# Reading a nanobody interface on COX assembly mitochondrial protein

Target, COX assembly mitochondrial protein from Chytridiomycetes: MSALKQPPAPAVAASSEDSTLPPYFPLKLRKCAQVADTFFACFEKESFPNGDPAVGRKAVATCAEPLAAYKACMEKFVGPRAERR

Starting binder, a nanobody: QVQLQESGGGLVQAGGSLRLSCAASGSSLSDYDTGWYRQAPGKEREFVAGIGVYGGIKYADSVKGRFTISRDNAKNTVYLQMNSLKPEDTAVYYCAVSEFISLYGVVTDDAYYDYWGQGTQVTVSS

Here is the predicted structure of the unmutated complex.
């Protein structure tokens, strides 16, 4: 119910910011479990409802460093699979 | 590398039941999101049921209430109990596992499934 429900951002906006959730979220490869679980833990903590409608967007920003690590690992493997179809 | 073998298919009358098994070797199924897919002649392969590493379960709307997926980690096997079978359930049934794990459920997009069994035929006569 957080940033994942946002309307599809223009491709430019999504591609220009490291702090956006990737389309494969919340999947993790076992090879990426360490960085994925680090990001998941941060995001679940920071996205906990607190009355602020922007809590999800702020959680993505607050967790930007572990999000970048998660993306870096996952994108070695996901792009070829998802884009094949 | 995971090897999968389906069994339990066959010919059954409408209203009957079958239990499919998917036995794995090479890795533990407890580490993989596992799905059942089916493909009837002339149709696209479709998701039937899935069971995730974290226990999420999902069914296609067409089988909900009639089919039950379960996993026995000691036997390294996933089952699909199919009750109240209809002629439209006739298909080759495949089990598959994914290197991806879904945090909130189970992987359902077949593009993310990496290892597939050879399939077992289910034929439901009217």
């Amino acid at each position: 119910m957080s940033a994942l429900k946002q309307p599809p951002a223009p491709a430019v906006a999504a591609s220009s910011e490291d702090s956006t959730l990737p389309p494969y979220f919340p999947l993790k490869l076992r090879k990426c479990a360490q960085v994925a679980d680090t990001f998941f833990a941060c995001f679940e903590k920071e996205s906990f409802p607190n009355g602020d409608p922007a809590v999800g967007r702020k959680a993505v920003a607050t967790c930007a460093e572990p999000l970048a690590a998660y993306k870096a690992c996952m994108e070695k493997f996901v792009g070829p699979r998802a884009e094949r179809r | 590398q995971v090897q999968l073998q389906e069994s339990g298919g066959g010919l059954v009358q409408a209203g009957g039941s079958l239990r499919l098994s998917c036995a794995a070797s090479g890795s533990s199924l407890s580490d993989y999101d596992t799905g059942w897919y089916r493909q009837a002649p002339g149709k696209e392969r479709e998701f039937v049921a899935g069971i995730g590493v974290y226990g999420g379960i999902k069914y296609a709307d067409s089988v909900k209430g009639r089919f039950t997926i379960s996993r026995d980690n000691a036997k390294n096997t996933v089952y699909l109990q199919m009750n109240s079978l209809k002629p439209e359930d006739t298909a080759v049934y495949y089990c598959a596992v994914s290197e991806f794990i879904s945090l909130y459920g189970v992987v359902t997009d077949d593009a993310y499934y990496d290892y597939w069994g050879q399939g077992t035929q289910v034929t439901v006569s009217s």

Every structure and every effect on binding described here is a structure prediction model's reasonable guess, not a laboratory measurement.

## CDR3, with a first look at CDR1

Effect on predicted affinity, p.Phe100Val+p.Tyr104Val: strongly detrimental. Both residues sit in CDR3. Phe100 lies against the target's Leu27, Leu29, Met74, Val78 and Arg81, while Tyr104 rests on the target's Pro26. The model finds no reliable placement for the mutant, so there are no new contacts to read. Valine is smaller than either aromatic ring and probably fills less of the space, but the pair can't be split. The starting design remains the working design.

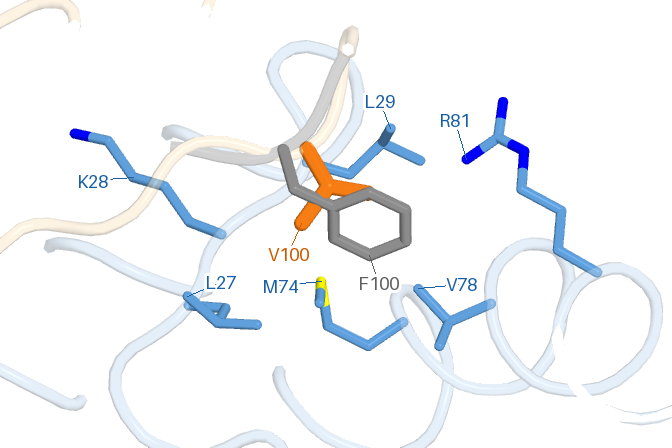
Close-up of p.Phe100Val, with the old side chain in gray, the new one in orange and the target's residues, including Leu27, Met74 and Val78, in blue. These views use one predicted model apiece and draw its polar contacts as dashes; the text counts only contacts that most of the models share.

The predicted affinity conferred by p.Tyr32Asp+p.Asp114His trails that of the working design. In CDR1, Tyr32 packs against the target's Arg30; late in CDR3, Asp114 forms a salt bridge with the target's Arg81. Again no dependable pose emerges. Histidine lacks aspartate's negative charge, so the bridge to Arg81 is probably lost, though either change could be responsible. The working design is unchanged.

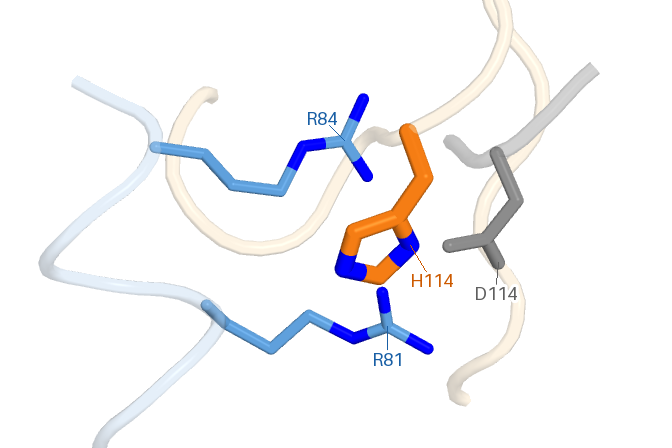
Close-up of p.Asp114His near the target's Arg81 and Arg84.

## CDR2 and the middle of CDR3

Under p.Tyr54Phe+p.Leu103Arg, the predicted affinity of this binder moves upward. In CDR2, Tyr54 hydrogen-bonds to and packs on the target's Lys28; Phe54 has no hydroxyl and sits on the target's Leu4 instead. In CDR3, Leu103 touches the target's Pro26 and Phe40. Arg103 keeps both, along with the backbone hydrogen bond to Pro26, and adds Pro7 and a salt bridge with the target's Glu44. That new charge pairing is a likely contributor, but the two changes are untested apart. This mutant becomes the working design.

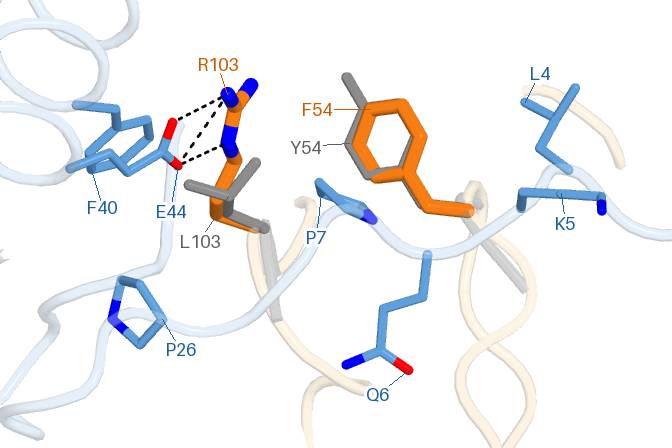
Close-up of p.Leu103Arg and p.Tyr54Phe, the old binder laid onto the new pose, with the target's Leu4, Pro26, Phe40 and Glu44.

Effect on predicted affinity, p.Arg103Pro+p.Asp110Ser: strongly detrimental. Both changes are in CDR3. Pro103 keeps only the target's Pro26, losing Pro7, Phe40, the backbone hydrogen bond and the salt bridge with Glu44. Asp110 had only a marginal contact with the target's Arg84, and Ser110 has none that lasts. Elsewhere, the binder's Tyr32 and Glu99 let go of the target's Arg30. Proline carries no charge to offer Glu44, which probably matters here. The working design keeps Arg103 and Asp110.

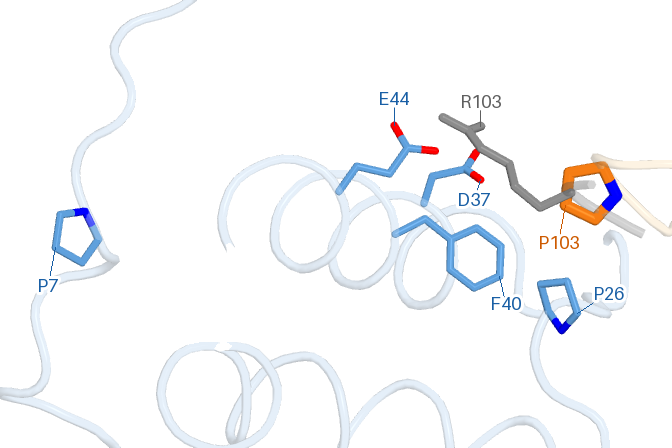
Close-up of p.Arg103Pro with the target's Pro7, Pro26, Phe40 and Glu44.

The predicted affinity conferred by p.Asp31Met+p.Tyr104Leu trails that of the working design by a wide margin. In CDR1, Asp31 reaches the target's Arg30 through a backbone hydrogen bond. In CDR3, Tyr104 now covers the target's Pro8, Ala9, Pro10, Pro26 and Glu44, and also hydrogen-bonds to Glu44. The mutant's pose is too uncertain to interpret. Leucine has neither ring nor hydroxyl, a plausible handicap at 104, but Met31 may share the blame. Nothing is carried forward.

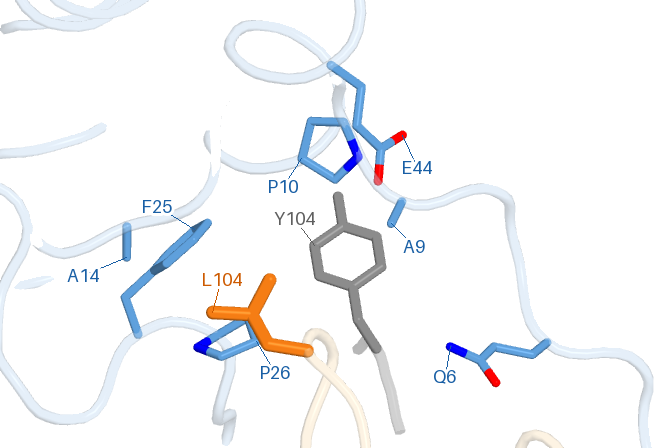
Close-up of p.Tyr104Leu, the mutant laid onto the earlier design's pose, with the target's Ala9, Pro10, Pro26 and Glu44.

## Around the start of CDR3

Under p.Ser102Asn, the predicted affinity of this binder moves upward. Ser102, in CDR3, only grazes the target's Pro26 and Leu27; Asn102 packs against both. Nearby, the binder's Phe54 and Tyr104 gain contacts with the target's Gln6, while Val107 loses Leu27. As the only change, it earns the credit, and asparagine's larger side chain probably explains the fuller contact. The working design now carries Asn102.

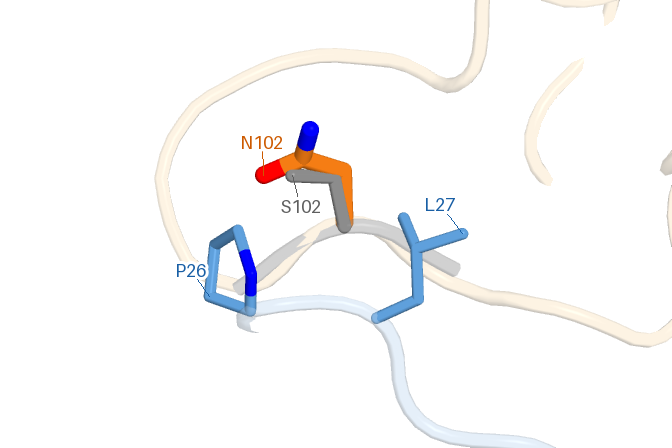
Close-up of p.Ser102Asn beside the target's Pro26 and Leu27.

Effect on predicted affinity, p.Glu99Asn+p.Phe100Asp: strongly detrimental. These are CDR3 neighbours with different jobs: Glu99 forms a salt bridge with the target's Arg30, and Phe100 packs among the target's Leu27, Leu29, Met74, Val78 and Arg81. No trustworthy pose results. Asparagine gives up the negative charge, and aspartate puts one against a largely greasy surface; both are likely drawbacks, and their shares can't be separated. The working design stands.

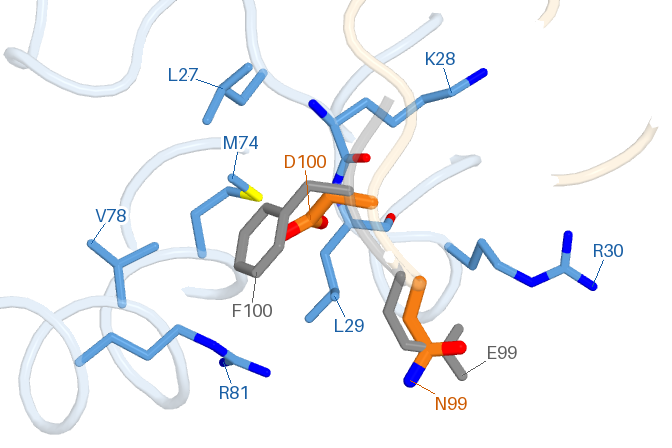
Close-up of p.Phe100Asp and p.Glu99Asn, the mutant laid onto the earlier design's pose, with the target's Leu27, Arg30, Met74 and Val78.

The predicted affinity conferred by p.Gly56Ser+p.Ala111Ile exceeds that of the working design. In CDR2, Gly56 just brushes the target's Gln6, whereas Ser56 hydrogen-bonds to it. In CDR3, Ala111 packs on the target's Arg85; Ile111 does too, and its backbone adds a hydrogen bond to the target's Arg81. Serine's hydroxyl and isoleucine's extra bulk may both help, but they arrive together. Both join the working design.

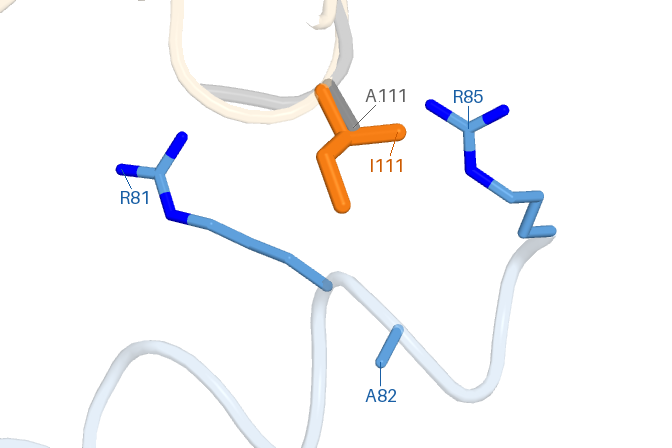
Close-up of p.Ala111Ile with the target's Arg81, Ala82 and Arg85.

## Along CDR3, from residue 99 to residue 112

Under p.Glu99Asp+p.Arg103Pro, the predicted affinity of this binder moves downward. Asp99 still forms the salt bridge with the target's Arg30, as its retained charge allows. Pro103 holds on to the target's Phe40 but gives up Pro7, Pro26 and the Glu44 salt bridge. The contacts therefore point towards position 103, without clearing the shorter Asp99. The working design is kept.

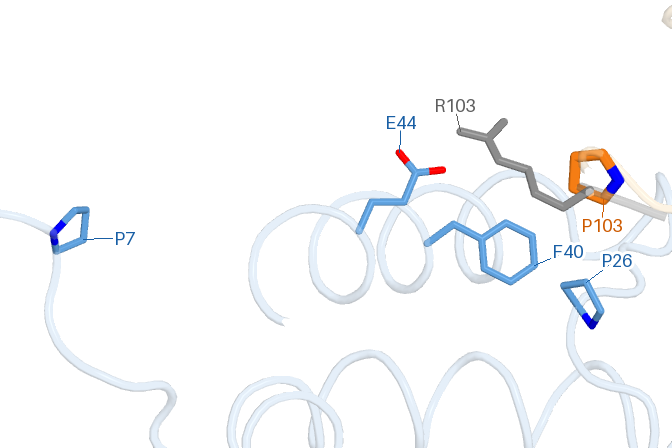
Close-up of p.Arg103Pro with the target's Pro7, Pro26, Phe40 and Glu44.

Effect on predicted affinity, p.Tyr112Thr: detrimental. Late in CDR3, Tyr112 packs on the target's Leu27 and Val78. Thr112 merely skims the target's Arg81. The binder's Ile101 gains contacts with Lys28 and Arg30, but Phe54, Asn102 and Tyr104 each lose one. Threonine is probably too small to cover the same surface. Tyr112 stays in the working design.

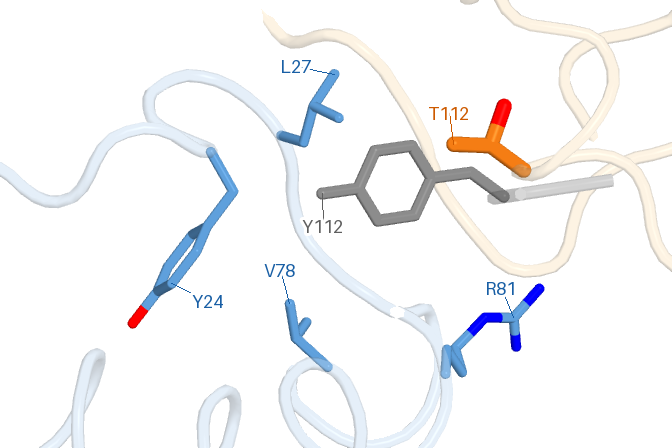
Close-up of p.Tyr112Thr with the target's Leu27, Val78 and Arg81.

The predicted affinity conferred by p.Tyr104Val+p.Gly105Ser trails that of the working design. Tyr104 now spans the target's Pro7, Pro8, Ala9, Pro10, Phe25, Pro26 and Glu44, with a hydrogen bond to Glu44. Val104 keeps Pro26 alone. Gly105 had only a light touch on the target's Gln6, which Ser105 doesn't hold. Valine's small, nonpolar side chain likely accounts for much of the lost contact. The working design does not change.

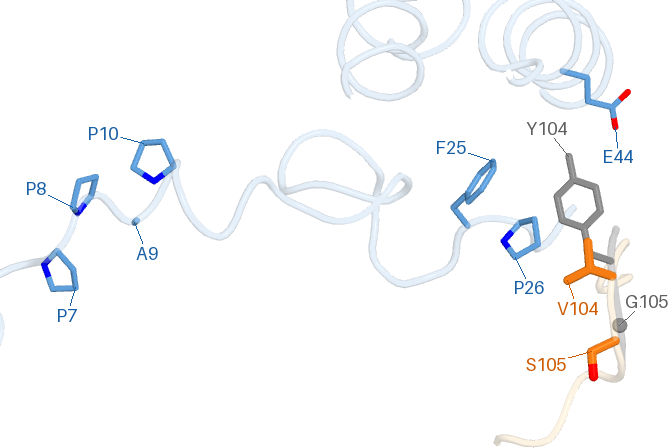
Close-up of p.Tyr104Val and p.Gly105Ser with the target's Pro8, Pro10, Pro26 and Glu44.

## The far side of CDR3 and the shorter loops

Under p.Tyr104Phe+p.Ile111Ser, the predicted affinity of this binder moves sharply downward. Phe104 retains the ring but lacks the hydroxyl that would hydrogen-bond to the target's Glu44. Ser111 replaces the bulk that Ile111 rests on the target's Arg85. Either loss might matter, and without a confident pose the contacts can't say which. Tyr104 and Ile111 remain.

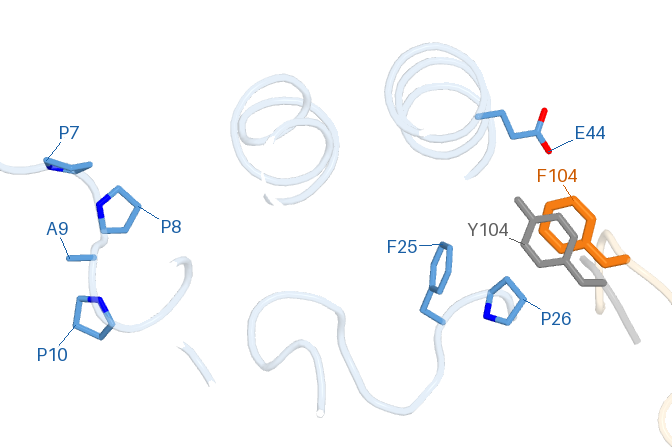
Close-up of p.Tyr104Phe with the target's Pro8, Pro10, Pro26 and Glu44.

Effect on predicted affinity, p.Asn102Gly+p.Ile111Ala: strongly detrimental. Gly102, with no side chain to speak of, only skirts the target's Pro26 and Leu27. Ala111 still packs on the target's Arg85 but loses the backbone hydrogen bond to Arg81. The whole pose shifts, and the binder's Glu99 swaps its salt bridge from the target's Arg30 to Arg81. Reduced bulk at both positions is a reasonable suspect. The working design is retained.

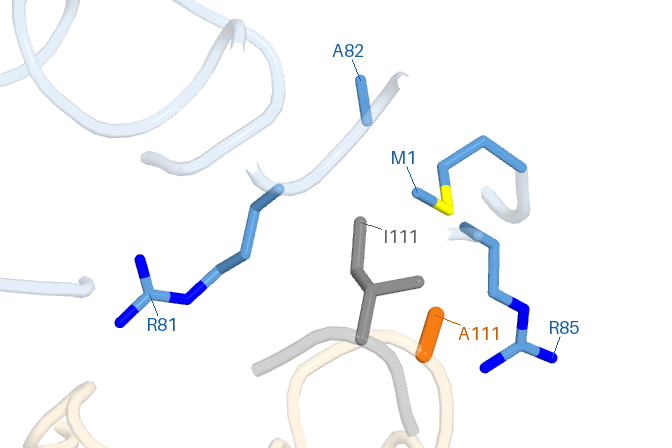
Close-up of p.Ile111Ala with the target's Arg81, Ala82 and Arg85.

The predicted affinity conferred by p.Tyr112Ile trails that of the working design. Ile112 makes only glancing contact with the target's Leu27 and Arg81, where Tyr112 packs on Leu27 and Val78. The binder's Tyr32 gains a hydrogen bond to the target's Arg30, but Asp110 loses its salt bridge with Arg85. Isoleucine is greasy yet has no ring, so hydrophobicity alone is apparently not enough here. Tyr112 stays.

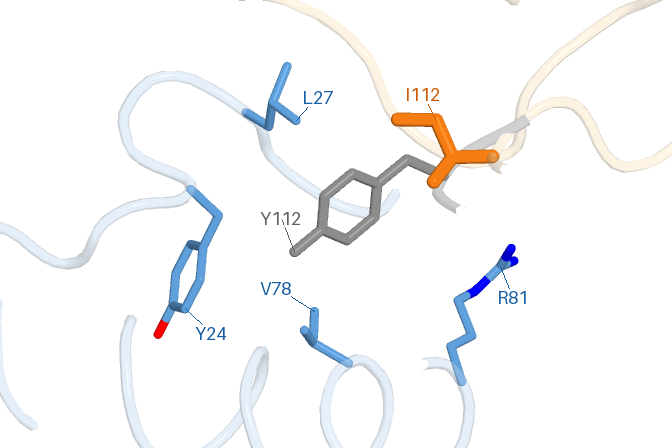
Close-up of p.Tyr112Ile with the target's Leu27, Val78 and Arg81.

Under p.Asp31Glu+p.Phe54Leu, the predicted affinity of this binder moves sharply downward. In CDR1, Glu31 actually gains a salt bridge with the target's Arg30. In CDR2, Leu54 loses Phe54's hold on the target's Leu4 and Gln6. The pose shifts as well, and Ser56 drops its hydrogen bond to Gln6. Losing the aromatic ring at 54 may outweigh the new charge pair, though the pairing leaves this open. The working design is unaltered.

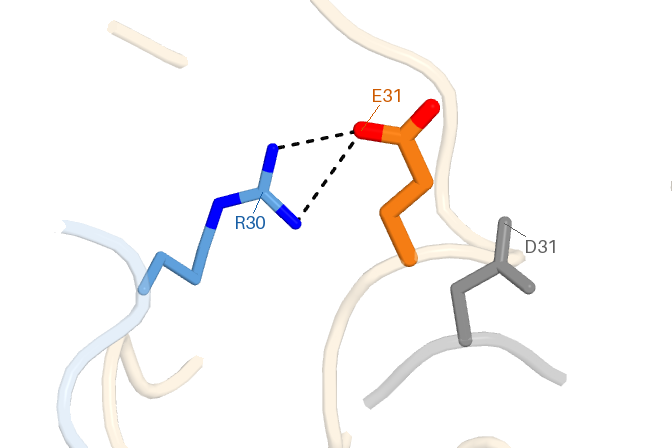
Close-up of p.Asp31Glu beside the target's Arg30.

Effect on predicted affinity, p.Tyr104Lys+p.Ile111Asp: strongly detrimental. The binder adopts a different pose, in which Lys104 packs on the target's Lys76 and Phe77, and Asp111 barely meets Leu27. Swapping an aromatic and a greasy side chain for two charged ones probably disfavors the original arrangement, but the contacts don't assign blame. Neither change is kept.

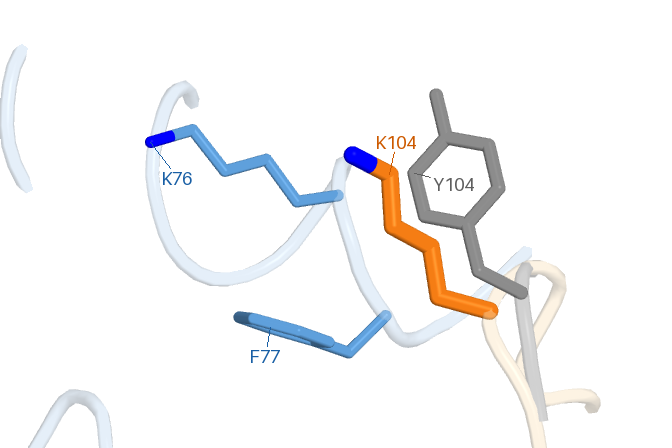
Close-up of p.Tyr104Lys, the old binder laid onto the new pose, with the target's Lys76 and Phe77.

The best design overall is therefore the one carrying p.Tyr54Phe+p.Gly56Ser+p.Ser102Asn+p.Leu103Arg+p.Ala111Ile, with a predicted affinity far above that of the starting binder.

Final binder: QVQLQESGGGLVQAGGSLRLSCAASGSSLSDYDTGWYRQAPGKEREFVAGIGVFGSIKYADSVKGRFTISRDNAKNTVYLQMNSLKPEDTAVYYCAVSEFINRYGVVTDDIYYDYWGQGTQVTVSS

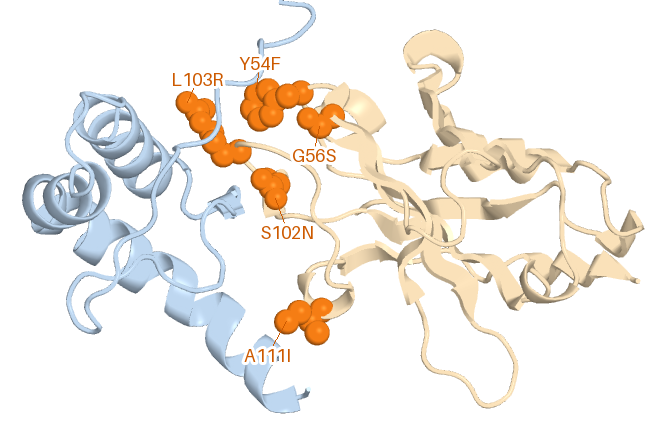
The whole final complex, with the target in pale blue, the binder in pale orange and the side chains that differ from the start as orange spheres.

## What this target wants from a binder

The predictions favor a CDR3 that does most of the work. Its greasy anchor is Phe100, among the target's Leu27, Leu29, Met74 and Val78; valine and aspartate there both appear in much weaker mutants, though always with a second change. Tyr112 is better supported: threonine and isoleucine each lose when tested alone, so a large aromatic seems to suit the target's Leu27 and Val78.

Position 104 favors tyrosine, which combines a ring for the target's proline-rich stretch with a hydroxyl for Glu44. Valine, leucine, phenylalanine and lysine all fall short, always in company. Asn102 improves the prediction by itself. Arg103 suits the target's Glu44, and proline is best avoided there, with the caveat that every test of 103 involved a partner. Isoleucine looks preferable at 111 to alanine, serine or aspartate, with the same caveat.

The target's Arg30, Arg81 and Arg85 call for acidic partners, which Glu99, Asp114, Asp109 and Asp110 supply. In the shorter loops, Phe54 and Ser56 suit the target's Leu4 and Gln6, while Asp31 and Tyr32 are safest left alone, since every mutant that alters them is predicted to be weaker. What to avoid, broadly, is trimming the aromatics, placing charge where greasy contacts sit, or judging a change by one new salt bridge.